Residue replacements in an antibody Fv against an NfeD-like protein

The target was an NfeD-like C-terminal domain-containing protein from Cyanophyceae.

Target sequence: MSYSNCQGKAVVEREIRPEQKGRVRFRGSWWPARCDEEIIICSGEIVEVVGRCNITLVVQPLGKQQAQEP

Starting Fv, numbered sequentially along each chain: VH: QVQLVQSGGEVKKPGASVKVSCKASGYLSKYDAISWVRQAPGQGLEWMGWILVKDGSTKYAQKVQGRVSMTIDTHTSTANMELRSLRSDDTAVYYCAKAFYDPYPSGTFRGLNVWGQGTTVTVSS VL: DVVMTQSPLSLPVTLGQPASISCRSSQSLVDSNGNTLLSWFQQRPGQSPRRLIYKVSNRSSGVPDRFSGSGSGTDFTLKISRVEAEDVGVYYCMQVLQTPWTFGGGTKVEIK

Predicted complex (target, then binder):
Amino acid sequence: MSYSNCQGKAVVEREIRPEQKGRVRFRGSWWPARCDEEIIICSGEIVEVVGRCNITLVVQPLGKQQAQEP
Amino acid sequence: QVQLVQSGGEVKKPGASVKVSCKASGYLSKYDAISWVRQAPGQGLEWMGWILVKDGSTKYAQKVQGRVSMTIDTHTSTANMELRSLRSDDTAVYYCAKAFYDPYPSGTFRGLNVWGQGTTVTVSS
Amino acid sequence: DVVMTQSPLSLPVTLGQPASISCRSSQSLVDSNGNTLLSWFQQRPGQSPRRLIYKVSNRSSGVPDRFSGSGSGTDFTLKISRVEAEDVGVYYCMQVLQTPWTFGGGTKVEIK
Repeated sequence: MSYSNCQGKAVVEREIRPEQKGRVRFRGSWWPARCDEEIIICSGEIVEVVGRCNITLVVQPLGKQQAQEP
Repeated sequence: QVQLVQSGGEVKKPGASVKVSCKASGYLSKYDAISWVRQAPGQGLEWMGWILVKDGSTKYAQKVQGRVSMTIDTHTSTANMELRSLRSDDTAVYYCAKAFYDPYPSGTFRGLNVWGQGTTVTVSS
Repeated sequence: DVVMTQSPLSLPVTLGQPASISCRSSQSLVDSNGNTLLSWFQQRPGQSPRRLIYKVSNRSSGVPDRFSGSGSGTDFTLKISRVEAEDVGVYYCMQVLQTPWTFGGGTKVEIK
């Protein structure tokens, strides 16, 4: 079972929280996005798209990025 | 997922200082804090304090206030805890742990969701 | 400081049987938003603690469903529905409502 055909990098537009979808810009379009880790990914961060469930992208943080400040 | 890797164990004499490091491999956000917890041999867990990733602000437990300093280097994702004027009752395993701060709706910590492996500090005369 | 009191201190248990651990706080752990800020940790022999449960009843990722938490206000319970050999260790409750953050004294679970 896979999230096939949905890989690459995206930019977070509305921050992603545990149990709460955010929004990312991915390949020129806006997508709802979630992360299944217990973290908050702030607006402006670059994330890895690792899958898709329905219209929602599943993303992971790029593990070596420092936290961004508003 | 974040992993916390701590520096190796140390043996110290009373009156000395010790610095324990805690390196995060993975993402730390501005909403995270690094907390330090110690465990004396055969005893329970004792919270020592935390440091916020966002701005390096700290809160220390009263029992160690004045003897402890916590820092974080966001460039290397490394937190350090220094405990000065060591006493024999400071002999313990020292853990770093990540505290997730959930700012919505009004900000709360969810406890310590990731723990380091522990660093044994032995203080003997 | 918020005092956290666990009972029992030692809990010998037979494999496959349920276990129940109590934790009481000296004051309510409910914040202004109605969240109850009580966590449970497991420390297996020779290992770091790991979080089992946060906000009373929410299991952390990867924690088996035989672990459940309940309670409100000042009285909390961790239950293991069927104890397995890997559940041996010391269990701690913890409050994060206010600093200093405080742990219960621990409950040692061991197989009879």

All structures and outcomes below were computed, and none was confirmed by experiment.

In round 1, under heavy G26→Q/S29→K, the interface was predicted to become stronger. The starting Fv could not be placed reliably on the target, but these CDR-H1 replacements gave it a defined position. Heavy K29 formed a salt bridge with target E45 and rested against P61, while heavy Q26 grazed target E37, P61, L62 and K64. The longer side chains may have helped the loop reach the target, though neither could be credited alone. This variant became the parent sequence.

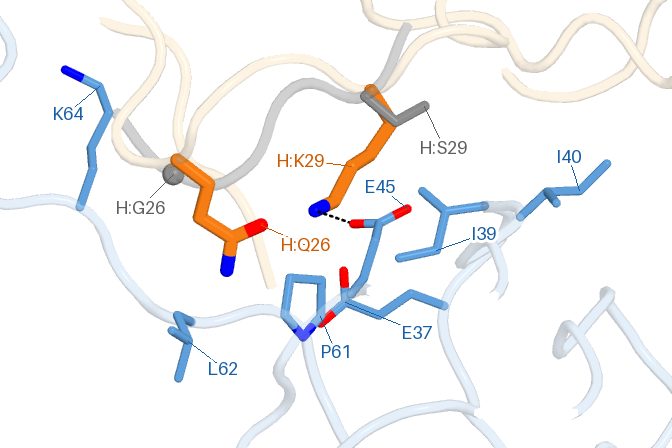
Heavy G26→Q/S29→K near target E37, E45, P61, L62 and K64, with old side chains gray, new ones orange and target residues blue. Each close-up shows one of several predicted models, with close polar atoms joined by dashes; the text counts only contacts that most of the models share.

In round 2, predicted binding after heavy Y31→S was worse than that of the parent sequence. The CDR-H1 tyrosine had lain against target I40, and with serine the Fv had no dependable placement. A small polar side chain probably could not cover the hydrophobic isoleucine as the ring had. Tyrosine was retained.

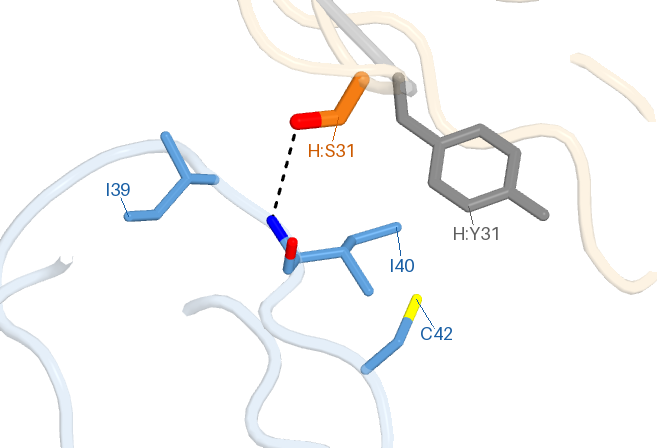
Heavy Y31→S beside target I39, I40 and C42.

Following heavy Y31→G/D32→T in round 3, the target was expected to be bound far worse than by the parent sequence. Glycine removed the ring that met target I40, and threonine replaced an aspartate that only brushed target E38 and I39. No reliable complex emerged, and the pair was dropped. Lost packing and a more flexible loop were plausible causes, but threonine's share was unknown.

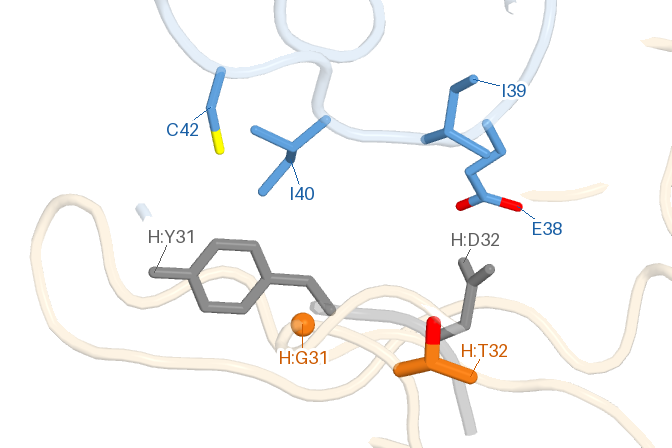
Heavy Y31→G/D32→T with target E38, I39, I40 and C42.

Round 4's heavy Y27→F/Y104→N change seemed to do little to predicted binding. In CDR-H1, phenylalanine leaned on target K64 just as tyrosine had. In CDR-H3, heavy Y104 had hydrogen-bonded to target E15 and lain against R17 and I40, whereas asparagine only skimmed R17. Either those contacts contributed little or the replacements offset each other. The parent sequence stayed as it was.

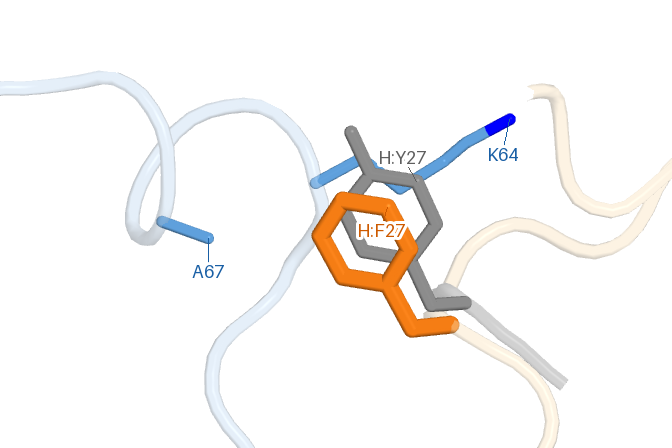
Heavy Y27→F near target K64 and A67.

Under heavy K29→G, in round 5, the modelled interface became stronger. The salt bridge to target E45 and the packing against P61 disappeared, leaving glycine in faint contact with target I39 and I40. Its neighbours gained hydrogen bonds, however: heavy S25 and Y27 paired backbone to backbone with target K64 and L62, respectively, and heavy Q26 bonded to target E37. Glycine allows backbone angles that other residues resist, so it may have let the loop settle into a fit worth more than the salt bridge. G29 was carried forward.

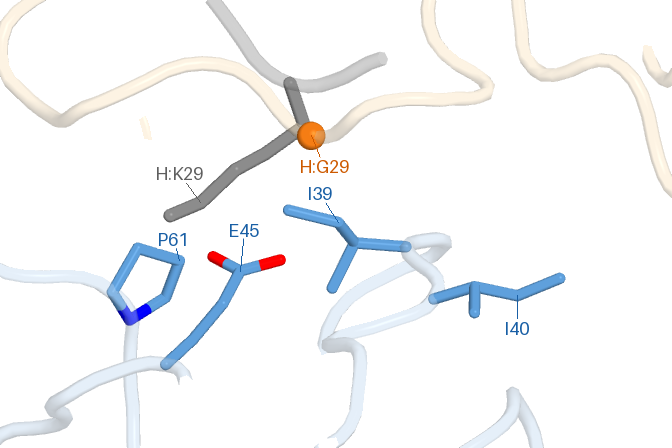
Heavy K29→G with target I39, I40, E45 and P61.

In round 6, computed binding after heavy Y31→F/Y104→E was far worse than that of the parent sequence. Both tyrosines had touched target I40, and without them the Fv's position became uncertain. Phenylalanine removed only a hydroxyl, while glutamate brought a negative charge to a position that had bonded to target E15. Repulsion was therefore a possible cause, although the effects were not separated. Neither replacement was kept.

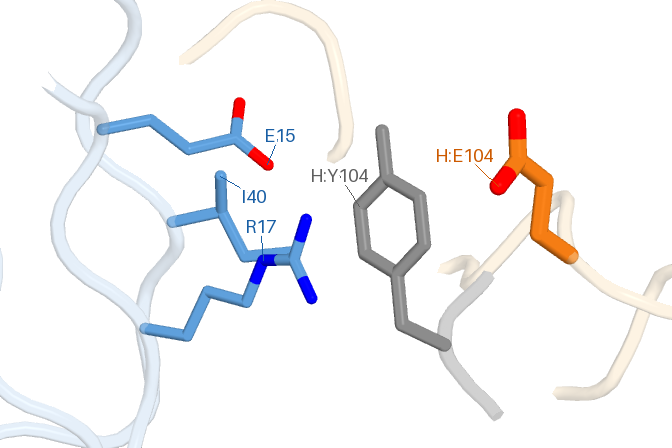
Heavy Y104→E, overlaid on the parent's pose, near target E15, R17 and I40.

Following heavy Q26→I/Y31→L in round 7, the target was predicted to be bound far worse than by the parent sequence. Heavy Q26 had hydrogen-bonded to target E37 and sat against P61, and isoleucine's side chain could offer no such bond. Leucine preserved hydrophobic character at heavy position 31 but lacked the flat ring that had met target I40. Either loss might have explained why no trustworthy arrangement was found, and the variant was set aside.

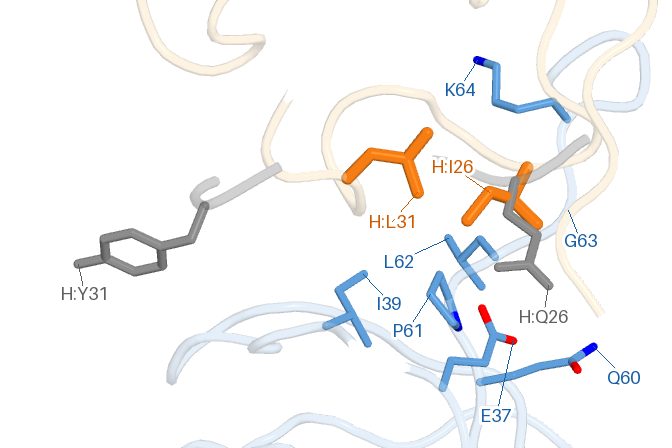
Heavy Q26→I/Y31→L, overlaid on the parent's pose, with target E37, I39 and Q60 through K64.

In round 8, the heavy Y31→H change seemed to hurt predicted binding. Histidine still rested on target I40, and heavy Y104 gained a hydrogen bond to target R17. But heavy Y27 lost its backbone bond and packing with target L62, and heavy K30 lost its packing against target C42. The smaller ring apparently preserved the local contact while unsettling the rest of CDR-H1. The parent sequence kept its tyrosine.

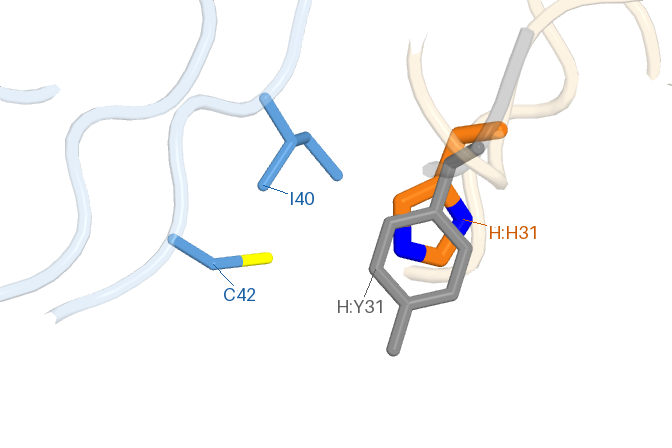
Heavy Y31→H beside target I40 and C42.

Under heavy F100→Y, in round 9, the computed interface became neither clearly stronger nor weaker. This CDR-H3 phenylalanine had nestled against target P18, E38, I39 and I40, and tyrosine kept all but I39. Heavy D102 gained contact with target I40, while heavy Y104 lost its packing against target R17, and heavy R110 lost its salt bridge to target E19 and its packing against E38. The contacts did not make clear why these losses cost so little. The replacement was not adopted.

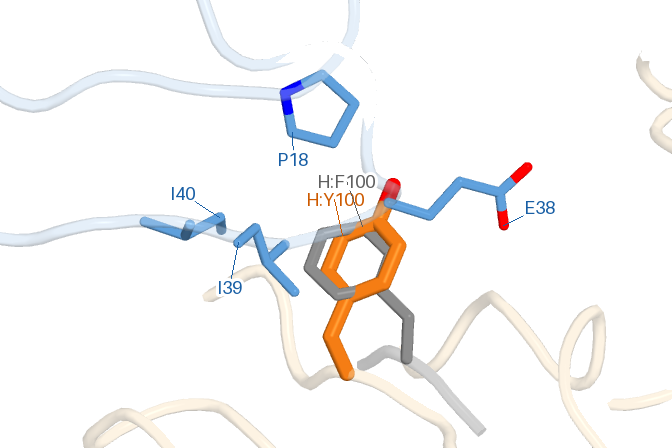
Heavy F100→Y with target P18, E38, I39 and I40.

In round 10, predicted binding after light Y54→N was worse than that of the parent sequence. This framework tyrosine had only glancing contact with target E19 and E38. Asparagine still brushed E38, but heavy R110 no longer lay against that glutamate. The light-chain ring may thus have helped position the heavy-chain arginine, and it was left in place.

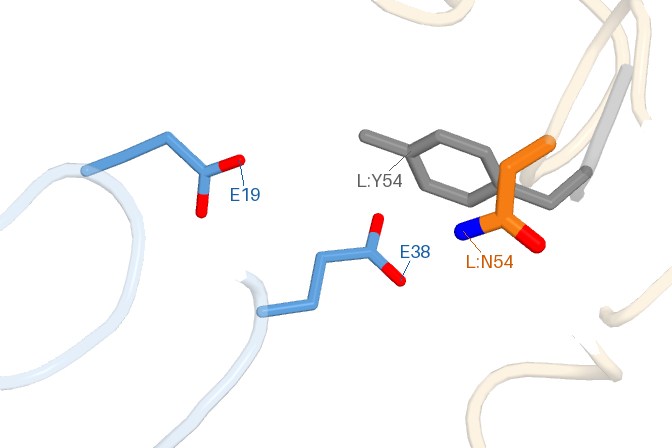
Light Y54→N near target E19 and E38.

Following heavy D32→S in round 11, the target was expected to be bound better than by the parent sequence. The aspartate had grazed target E38 and I39, whereas serine made no consistent contact. Heavy Y27 and K30 also lost packing with target L62 and C42, respectively, so the contacts did not explain the gain. Removing a negative charge near target E38 may have eased repulsion. S32 joined the parent sequence.

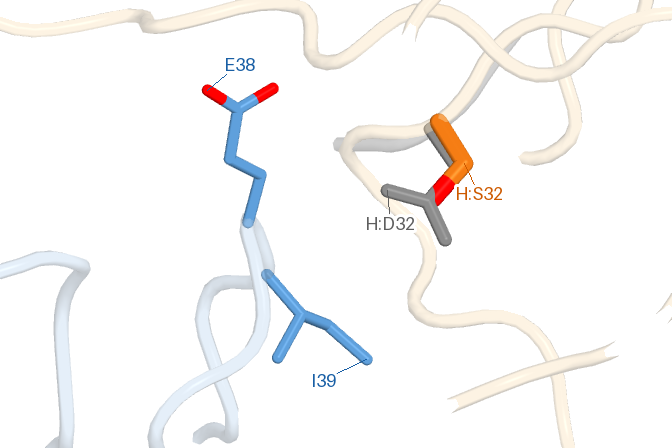
Heavy D32→S beside target E38 and I39.

Round 12's heavy Y27→A/R110→I change seemed to hurt modelled binding severely. Heavy Y27 had lain along target K64 and bonded through its backbone to L62, while heavy R110 in CDR-H3 had formed salt bridges with target E19 and E38. The variant could not be positioned with confidence and was discarded. Alanine could in principle keep a backbone bond, so the missing ring, the missing charge or both were likelier causes.

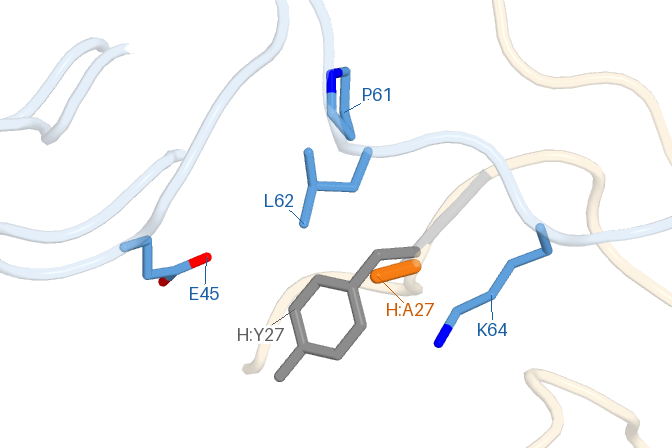
Heavy Y27→A, overlaid on the parent's pose, with target E45, P61, L62 and K64.

Under heavy Y104→F/R110→Y, in round 13, the interface was predicted to become far weaker. Phenylalanine lacked a hydroxyl to offer target E15, and tyrosine could not replace arginine's salt bridges to target E19 and E38. Again no dependable complex formed, and the parent sequence stood. Since a variant lacking heavy Y104 had been tolerated in round 4, suspicion fell more on the loss of arginine, without proof.

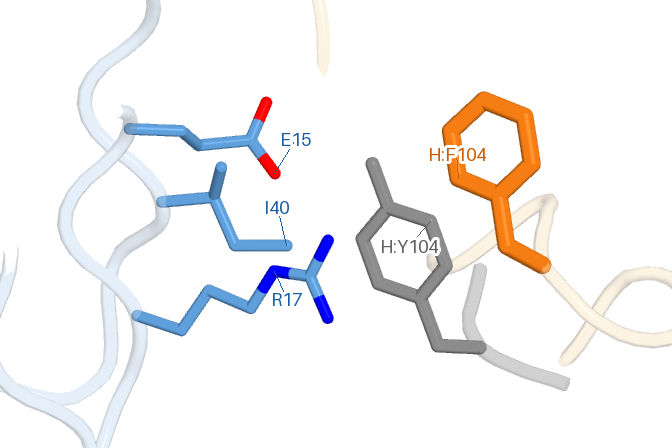
Heavy Y104→F, overlaid on the parent's pose, near target E15, R17 and I40.

In round 14, computed binding after heavy Y31→H/F100→L was better than that of the parent sequence. Histidine stayed against target I40, and leucine kept phenylalanine's contacts with target P18, E38, I39 and I40. Around them, heavy Y27 gained a hydrogen bond to target E45, and heavy D102 formed a salt bridge with target R17 and settled against I40. Heavy P103 and Y104 gave up their packing with target I40, and Y104 also with R17.

The smaller side chains may have let both loops reseat. Histidine alone had been unfavorable in round 8, so leucine might have supplied the gain, or histidine's effect might have depended on heavy L100 or S32. Both replacements were carried forward.

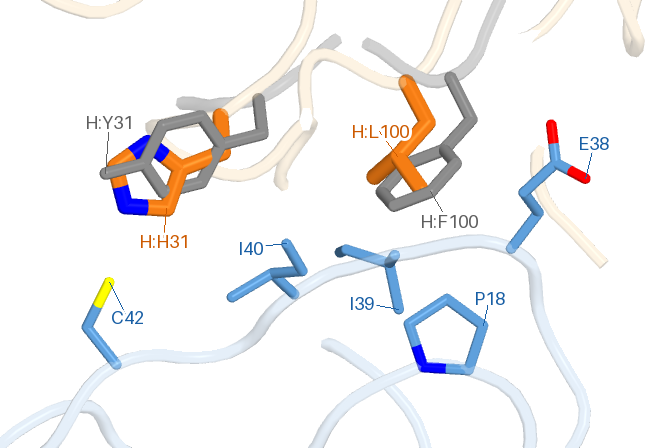
Heavy Y31→H/F100→L with target P18, E38, I39, I40 and C42.

Following heavy Q26→G in round 15, the target was predicted to be bound far worse than by the parent sequence. Glutamine had bonded to target E37 and rested on P61, while glycine merely skimmed K64, and the Fv shifted. Heavy S25 and Y27 lost their backbone pairing with target K64 and L62, and heavy V2 lost its backbone bond to target E37. New packing, of heavy Y27 against target I39 and P61 and of heavy K30 against target C42, did not compensate. This isolated reversal suggested that glutamine anchored the loop, and it was retained.

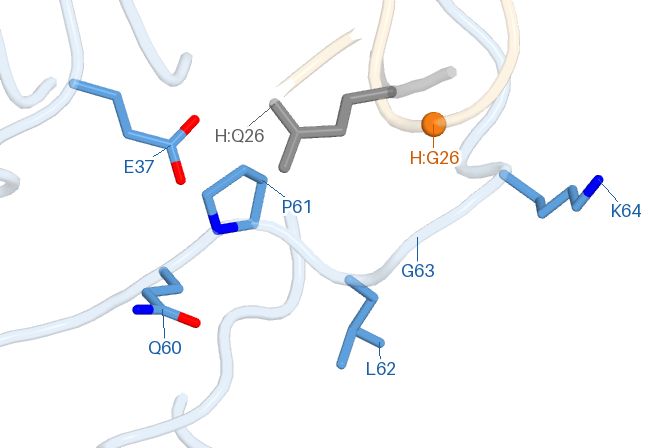
Heavy Q26→G near target E37 and Q60 through K64.

In round 16, modelled binding after heavy L100→Y/R110→T was far worse than that of the parent sequence. Leucine had covered target P18 and E38 through I40, and arginine had lain against P18 and E38 while bridging to E19 and E38. The variant had no reliable placement and was rejected. Tyrosine at heavy position 100 had been tolerated in an earlier background, which pointed tentatively to the short, uncharged threonine.

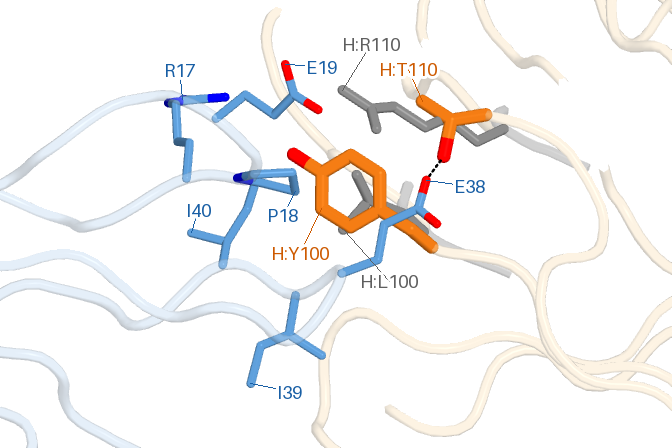
Heavy L100→Y/R110→T with target R17, P18, E19, E38, I39 and I40.

In round 17, the heavy G111→F change seemed to hurt predicted binding greatly. This CDR-H3 glycine had just reached target E38, and phenylalanine found no stable target contact. Heavy N113 gained a hydrogen bond to target E38, but heavy V2 lost its backbone bond to target E37. That exchange hardly accounted for so large a drop, and the bulky ring may instead have distorted the loop beside heavy R110. Glycine stayed.

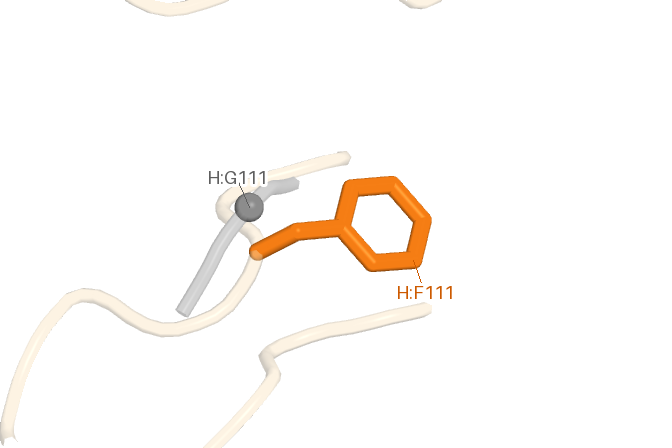
Heavy G111→F, with no target residue near enough to be drawn.

The best design overall came from round 14 and differed from the start by heavy G26→Q/S29→G/Y31→H/D32→S/F100→L. It was predicted to bind far better than the starting Fv, with moderate confidence in the modelled interface.

Final Fv: VH: QVQLVQSGGEVKKPGASVKVSCKASQYLGKHSAISWVRQAPGQGLEWMGWILVKDGSTKYAQKVQGRVSMTIDTHTSTANMELRSLRSDDTAVYYCAKALYDPYPSGTFRGLNVWGQGTTVTVSS VL: DVVMTQSPLSLPVTLGQPASISCRSSQSLVDSNGNTLLSWFQQRPGQSPRRLIYKVSNRSSGVPDRFSGSGSGTDFTLKISRVEAEDVGVYYCMQVLQTPWTFGGGTKVEIK

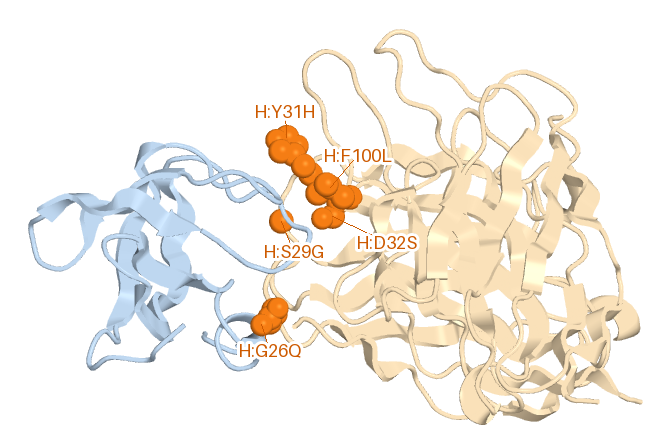
The final complex, with the target pale blue, the Fv pale orange and side chains that differ from the start as orange spheres.

Taken together, the predictions favored a CDR-H1 region that paired its backbone with target L62 and K64. That arrangement was best served by glutamine at heavy position 26 to bond with target E37, flexible glycine at 29 and small, neutral serine at 32. Heavy Y27 added a hydrogen bond to target E45. A ring at heavy position 31 covered target I40, with histidine appearing in an improved design only alongside heavy S32 and L100.

In CDR-H3, the predictions favored hydrophobic heavy L100 against target P18, I39 and I40, acidic heavy D102 opposite target R17, and basic heavy R110 between target E19 and E38. Target E38 was a hub, also forming a salt bridge with light R51, touching heavy N113 and accepting a bond to its backbone from heavy K98. The backbones of heavy Q1 and V2 helped hold target E37.

The predictions disfavored glycine at heavy position 26, serine at heavy 31, a bulky ring at heavy 111 and asparagine in place of light Y54. Every variant lacking heavy R110 also fared far worse, although each carried a second replacement.